Reading a minibinder's interface with filamentous hemagglutinin

The target is a bacterial filamentous hemagglutinin, possibly a single domain of it, with this sequence: MLGANGTKTASKTLWKGKGKERIDVENPNPGQRPGQVHYQDNKNNKYLYDPETKSFPNAPKSVNKMLSDKKFRAAIDKAMTKYLGE

The binder is a 94-residue miniprotein that starts as: GLRVRVRVMLTLDRDGRAQAFPQILAVSGARRPLRVFANAKLDLARGRVTLTFRLLREDDDDEDNARVVRRTFRATPAELEEMERTGLEREVRL

Modelled complex:
Amino acid sequence: MLGANGTKTASKTLWKGKGKERIDVENPNPGQRPGQVHYQDNKNNKYLYDPETKSFPNAPKSVNKMLSDKKFRAAIDKAMTKYLGE
Amino acid sequence: GLRVRVRVMLTLDRDGRAQAFPQILAVSGARRPLRVFANAKLDLARGRVTLTFRLLREDDDDEDNARVVRRTFRATPAELEEMERTGLEREVRL
Repeated sequence: MLGANGTKTASKTLWKGKGKERIDVENPNPGQRPGQVHYQDNKNNKYLYDPETKSFPNAPKSVNKMLSDKKFRAAIDKAMTKYLGE
Repeated sequence: GLRVRVRVMLTLDRDGRAQAFPQILAVSGARRPLRVFANAKLDLARGRVTLTFRLLREDDDDEDNARVVRRTFRATPAELEEMERTGLEREVRL
């Protein structure tokens, strides 16, 4: 279960893009509820990051292309290591 | 028919407001490969969750071609607590 060995945290923004774009991490109940990293676009669509595929498998290709941006990827890496115990 | 299993989680946004967040767990019964995108809205006062699914052929890059399907359910107080504590699993027929 993602985040079971991580830090209990409410939703925290680790990256902001233009407008409403952001990456949030949350791990509010480690071991009981999966932690998550998601990207939110300007239309309030939210897409979960999957650490096994290292992608957003249920997201448009445009979202996955953002993984080539260094700051975007760094935010995901920080969420995984600092908050989700990976 | 097409069925989607989701886990609905209660999330606080940056303004401290409660929101529902869907995680797709499984898609079954599709006659062709589909990409399924899900979003949720929560009316906490009424305990009402609206799931919006966008269904796009896996080989189609134009999101305007997605079929949009909405499904609404009411969550009891216990189910709202489950969304916060562990997530609430639901199977939705599309």

The site on the target spans strand residues, including E26, Q36, H38, K46, Y47 and L48, and loops around R33 and P60. A structure prediction model supplies every structure and binding outcome here, and none is measured. Each round mutates the baseline, meaning the best design so far.

What happens with Q to E at position 19, on the binder's second strand? Predicted binding is essentially unchanged. Glutamine has no steady partner, whereas glutamate forms a salt bridge with target K46. Binder M83 meanwhile loses its backbone hydrogen bond to target R33, which may offset the gain. The baseline stays.

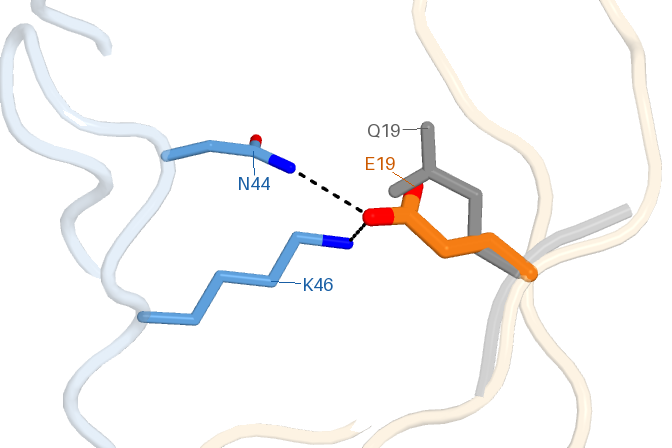
Q to E at position 19 near target N44 and K46, with the old side chain gray, the new one orange and target residues blue. Here and below, any dashes link polar atoms that lie close in one sampled model; the description keeps to bonds found in a majority of the models.

How about F to T at position 21 and Q to W at 23, on the second strand, with R to Q at 54, on the fourth? The trio is predicted to be very harmful. In the baseline, F21 rests against target H38, K46 and L48, Q23 against target L48, and R54 hydrogen-bonds to target Y47. The mutant cannot be placed reliably on the target, and no single mutation can be blamed.

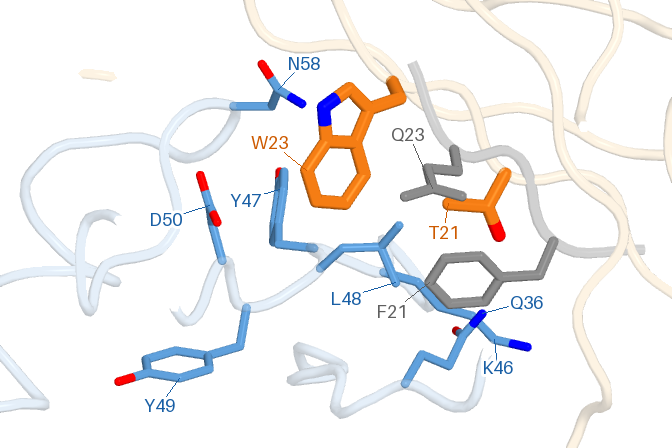
F to T at position 21 and Q to W at 23, with target residues including K46, Y47 and L48.

What do the loops make of R to Q at position 14, E to R at 63 and T to W at 86? Together these are predicted to be harmless, without displacing the baseline. Position 14 trades contact with target R22 and a like charge near K16 for hydrogen bonds to target S11, T13 and D24. Position 63 moves from target P60 to S55 and P57, while 86 stays peripheral. The binder shifts, gaining salt bridges but losing packing at its Q23 and F37, so the effects may cancel.

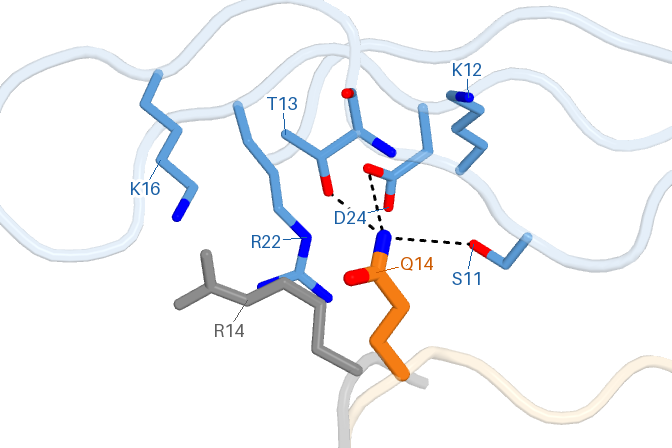
R to Q at position 14, with target residues including S11, T13, K16, R22 and D24.

What follows from L to S at position 10 on the first strand, F to L at 21 and G to D at loop position 87? Predicted binding is improved, and all three enter the baseline. The backbone hydrogen bond at position 10 moves from target R33 to Q36. The smaller L21 still meets target H38 and K46, while D87 has no steady partner. Binder T11 and L12 gain hydrogen bonds to target Q36 and E26, respectively, which may contribute.

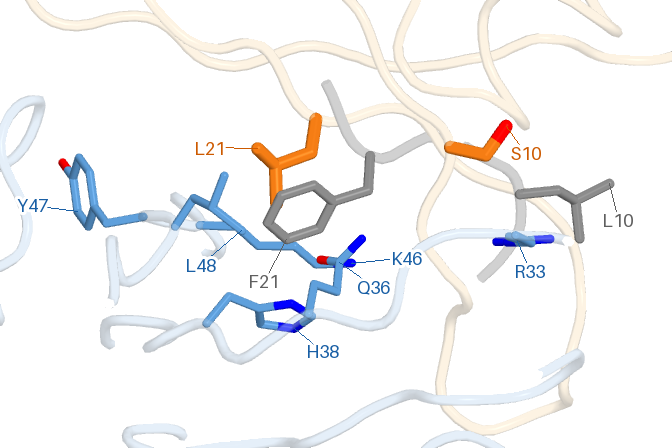
F to L at position 21 and L to S at 10, with target residues including R33, Q36, H38 and K46.

And if one of those is reversed, with S to L at position 10? This comes out ahead in the prediction and is kept. Both residues bond to target Q36 through the backbone, so the contacts do not explain the gain, though leucine may suit the strand better. The previous improvement therefore probably comes from position 21, position 87 or both.

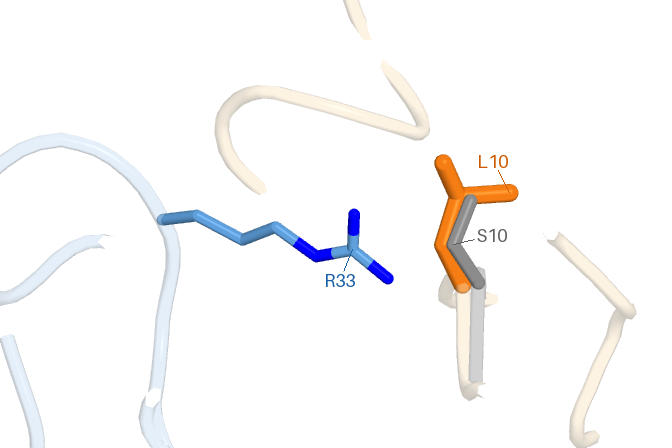
S to L at position 10, with target R33.

Where does L to S at position 10 lead when joined by T to I at 11 and, on the third strand, F to V at 37? Predicted binding is sharply reduced. S10 bonds to target R33 in place of Q36. Position 11 exchanges hydrogen bonds to target E26 and Q36 for packing against Q36, H38 and K46. Position 37 keeps target P60 but swaps A59 for Y47. This round alone cannot separate the causes.

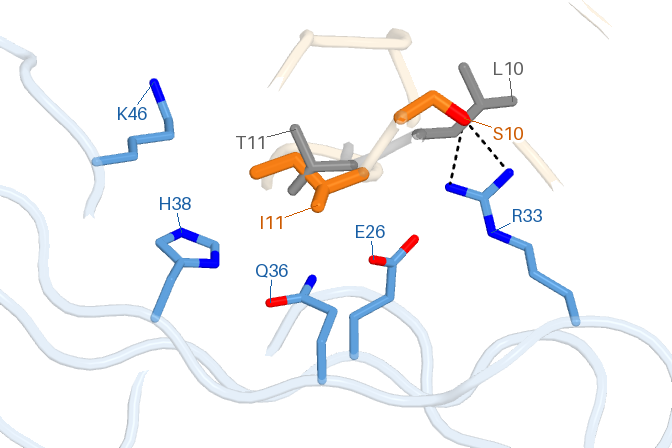
T to I at position 11 and L to S at 10, with target E26, R33, Q36, H38 and K46.

What does T to I at position 11 do alone? It falls far behind in the prediction. Isoleucine is branched like threonine but lacks its hydroxyl, and the hydrogen bonds to target E26 and Q36 give way to contact with K46. Binder L12 also loses packing against target E26 and P28. This polar patch appears to need a hydrogen-bonding partner.

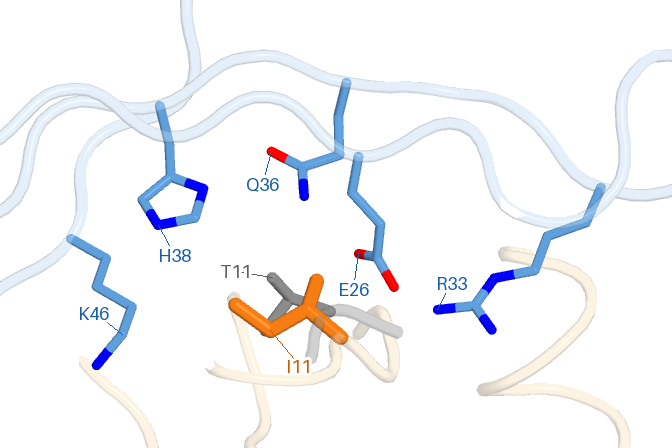
T to I at position 11, with target E26, R33, Q36, H38 and K46.

And F to V at position 37 alone? It is predicted to be harmless, though the baseline keeps phenylalanine. Either side chain lies against target A59 and P60, suggesting that the aromatic ring is dispensable. Binder A38 gains a backbone hydrogen bond with target N58, while binder T11 and L12 lose some contacts.

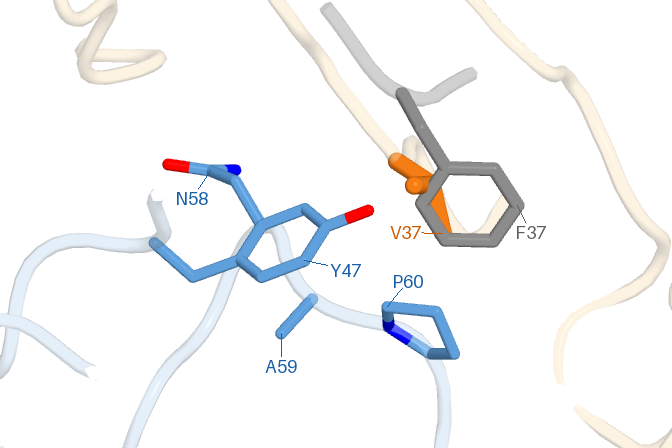
F to V at position 37, with target Y47, N58, A59 and P60.

What of L to F at position 10, N to Y at 39 on the third strand and R to V at loop position 85? The prediction puts this set far behind. Beforehand, L10 bonds through its backbone to target Q36, while N39 and R85 only graze the target. Afterward, no dependable arrangement emerges. The added rings might crowd the interface, but there are no reliable contacts to confirm that.

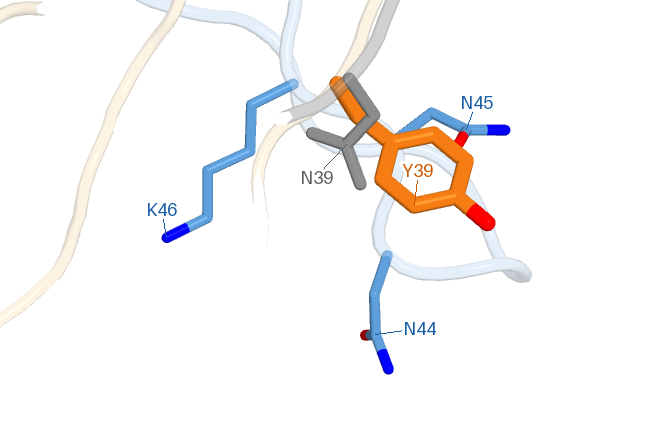
N to Y at position 39, with target N44, N45 and K46.

How does the binder respond to P to M at position 22 on its second strand and R to L at 48 on its fourth? The pair is predicted to be helpful, and both carry forward. Neither original residue steadily touches the target, and of the replacements only M22 brushes it, at target L48. Replacing proline restores a backbone NH and may regularize the strand, although neither mutation is tested alone. The binder shifts, bringing its M9 against target R33 and Q36.

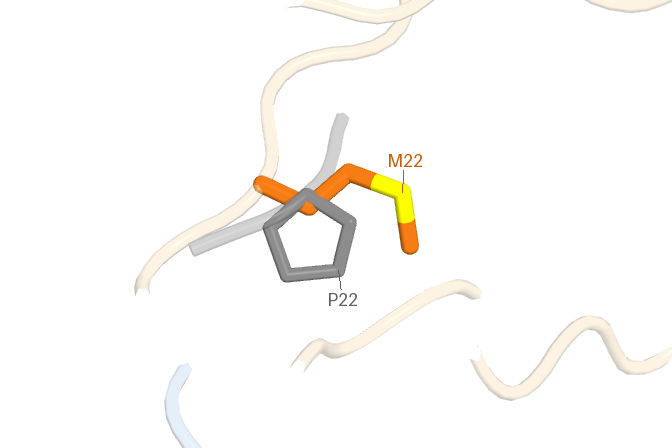
P to M at position 22, with no target residue near enough to draw.

What does F to V at position 37 do on this baseline? Predicted binding is improved, and valine is kept. Phenylalanine here lies against target N58 and A59, whereas valine meets Y47, A59 and P60. Binder R14 also loses a like-charge encounter with target R22. The compact side chain may fit the shifted binder better, a reminder that a mutation's value depends on its surroundings.

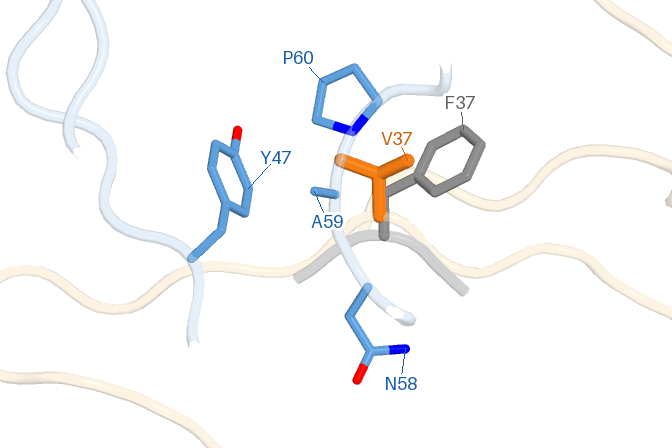
F to V at position 37, beside target Y47, N58, A59 and P60.

What comes of M to Y at position 9, L to P at 21 and I to D at 24, across the first two strands? Predicted binding is greatly reduced. Position 9 leaves target R33 and Q36 for L48. Position 21 loses target Q36, H38 and K46, retaining only L48, and position 24 loses target N58. Proline may distort the strand, and aspartate is a poor substitute for nonpolar packing, but their shares of the loss are unknown.

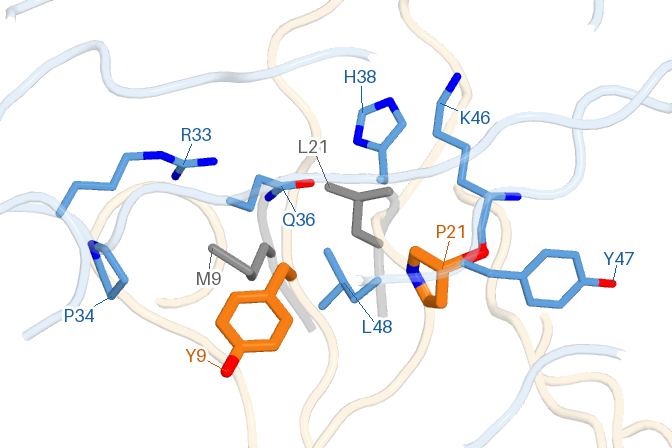
L to P at position 21 and M to Y at 9, with target residues including R33, Q36, H38, K46 and L48.

What is the effect of T to S at loop position 86? It is predicted to be harmful. Threonine only skims target R33, while serine settles against P34. Elsewhere, binder M9 leaves target R33 and Q36, and binder Q19 loses its hydrogen bond to target E26. Removing one methyl group seems to rearrange contacts well beyond the loop.

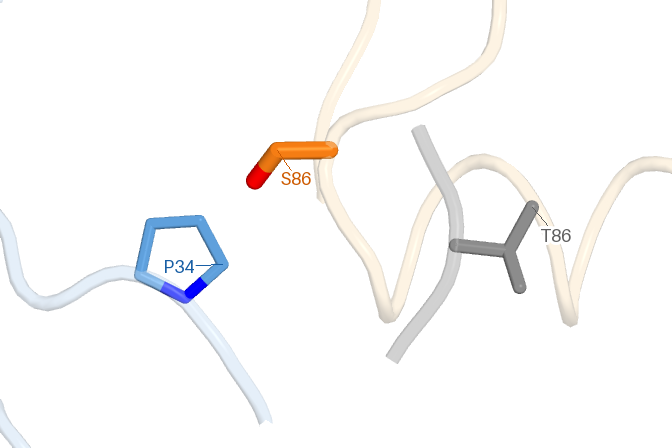
T to S at position 86 near target P34, with the old binder overlaid on the new pose.

How does E to R at position 84, in the same loop, fare? It comes out behind in the prediction. Glutamate lies against target P28 and makes a backbone hydrogen bond to N29, whereas arginine's backbone bonds to target R33. Binder T11 also loses its bond to target E26. The charge reversal may reposition the loop at the first strand's expense.

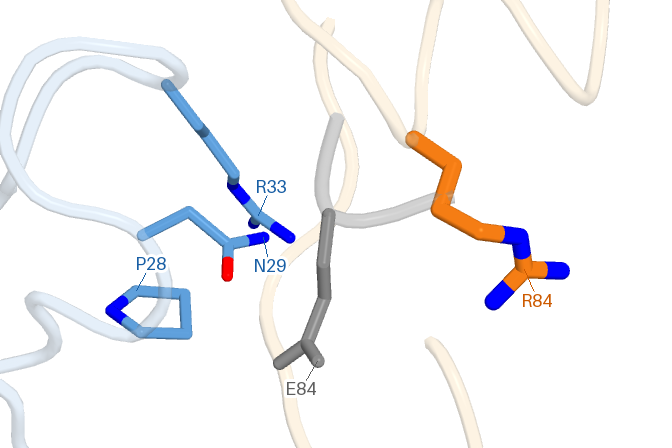
E to R at position 84, with target P28, N29 and R33.

What about D to Q at position 87? The mutation is predicted to be very harmful. D87, initially without a partner, by now rests against target R33 and forms a salt bridge with it. Neutral glutamine holds no steady contact, and binder M9 loses that arginine too. The negative charge plausibly secures this part of the interface.

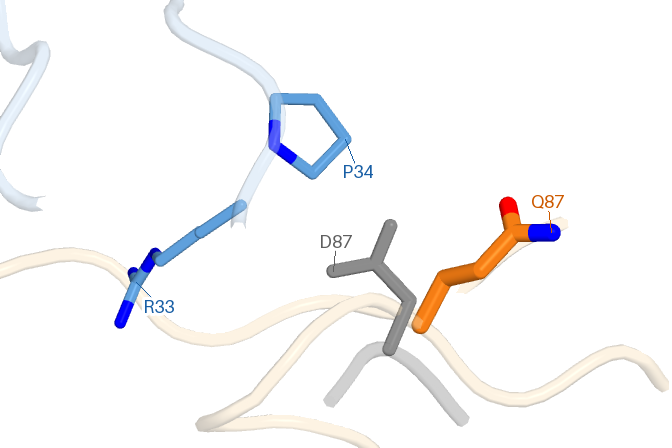
D to Q at position 87, with target R33 and P34.

What does N to D at position 39 bring? Predicted binding is strongly reduced. Asparagine sits against target N45, but with aspartate the binder adopts a different pose, and this residue merely brushes target R33. The two side chains are nearly the same shape, so the added charge or the lost hydrogen-bond donor is the likely cause.

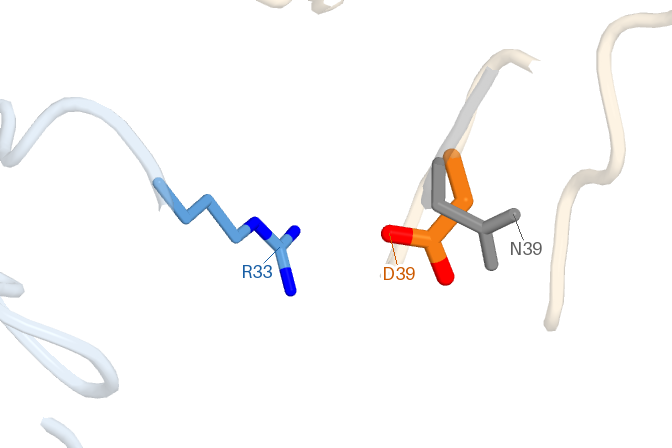
N to D at position 39 near target R33, with the old binder overlaid on the new pose.

The best design is therefore the baseline from round eleven. It carries F to L at position 21, P to M at 22, F to V at 37, R to L at 48 and G to D at 87. It comes out far ahead of the start in the prediction, with a confidently modelled interface.

Its sequence is: GLRVRVRVMLTLDRDGRAQALMQILAVSGARRPLRVVANAKLDLARGLVTLTFRLLREDDDDEDNARVVRRTFRATPAELEEMERTDLEREVRL

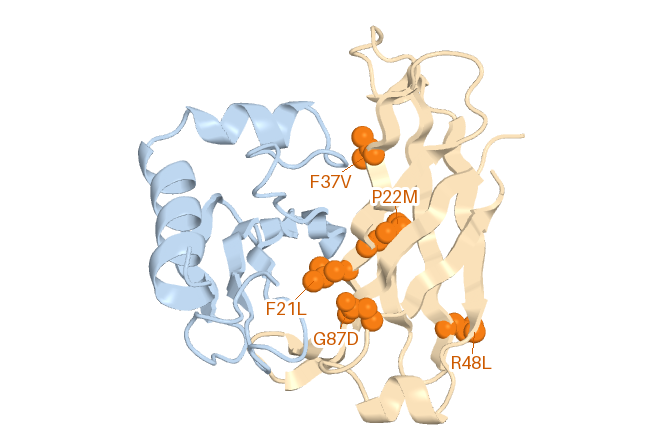
The whole final complex, with the target pale blue, the binder pale orange and side chains that differ from the start as orange spheres.

So what does this target want from a binder? The predictions favor a hydroxyl at position 11 for target E26, a negative charge at 87 for target R33, and a neutral amide at 39 beside target N45. They favor moderately sized nonpolar side chains for packing: M9 against target R33 and Q36, L21 across target Q36, H38, K46 and L48, and V37 against target Y47, A59 and P60. Valine's advantage appears only once the binder has M22 and L48. The predictions also favor keeping the binder's L10, E84 and T86, and avoiding isoleucine at 11, aspartate at 39 and glutamine at 87. Threonine or proline at 21 and aromatic rings at 10 or 39 are suspect too, though each is seen only alongside other mutations.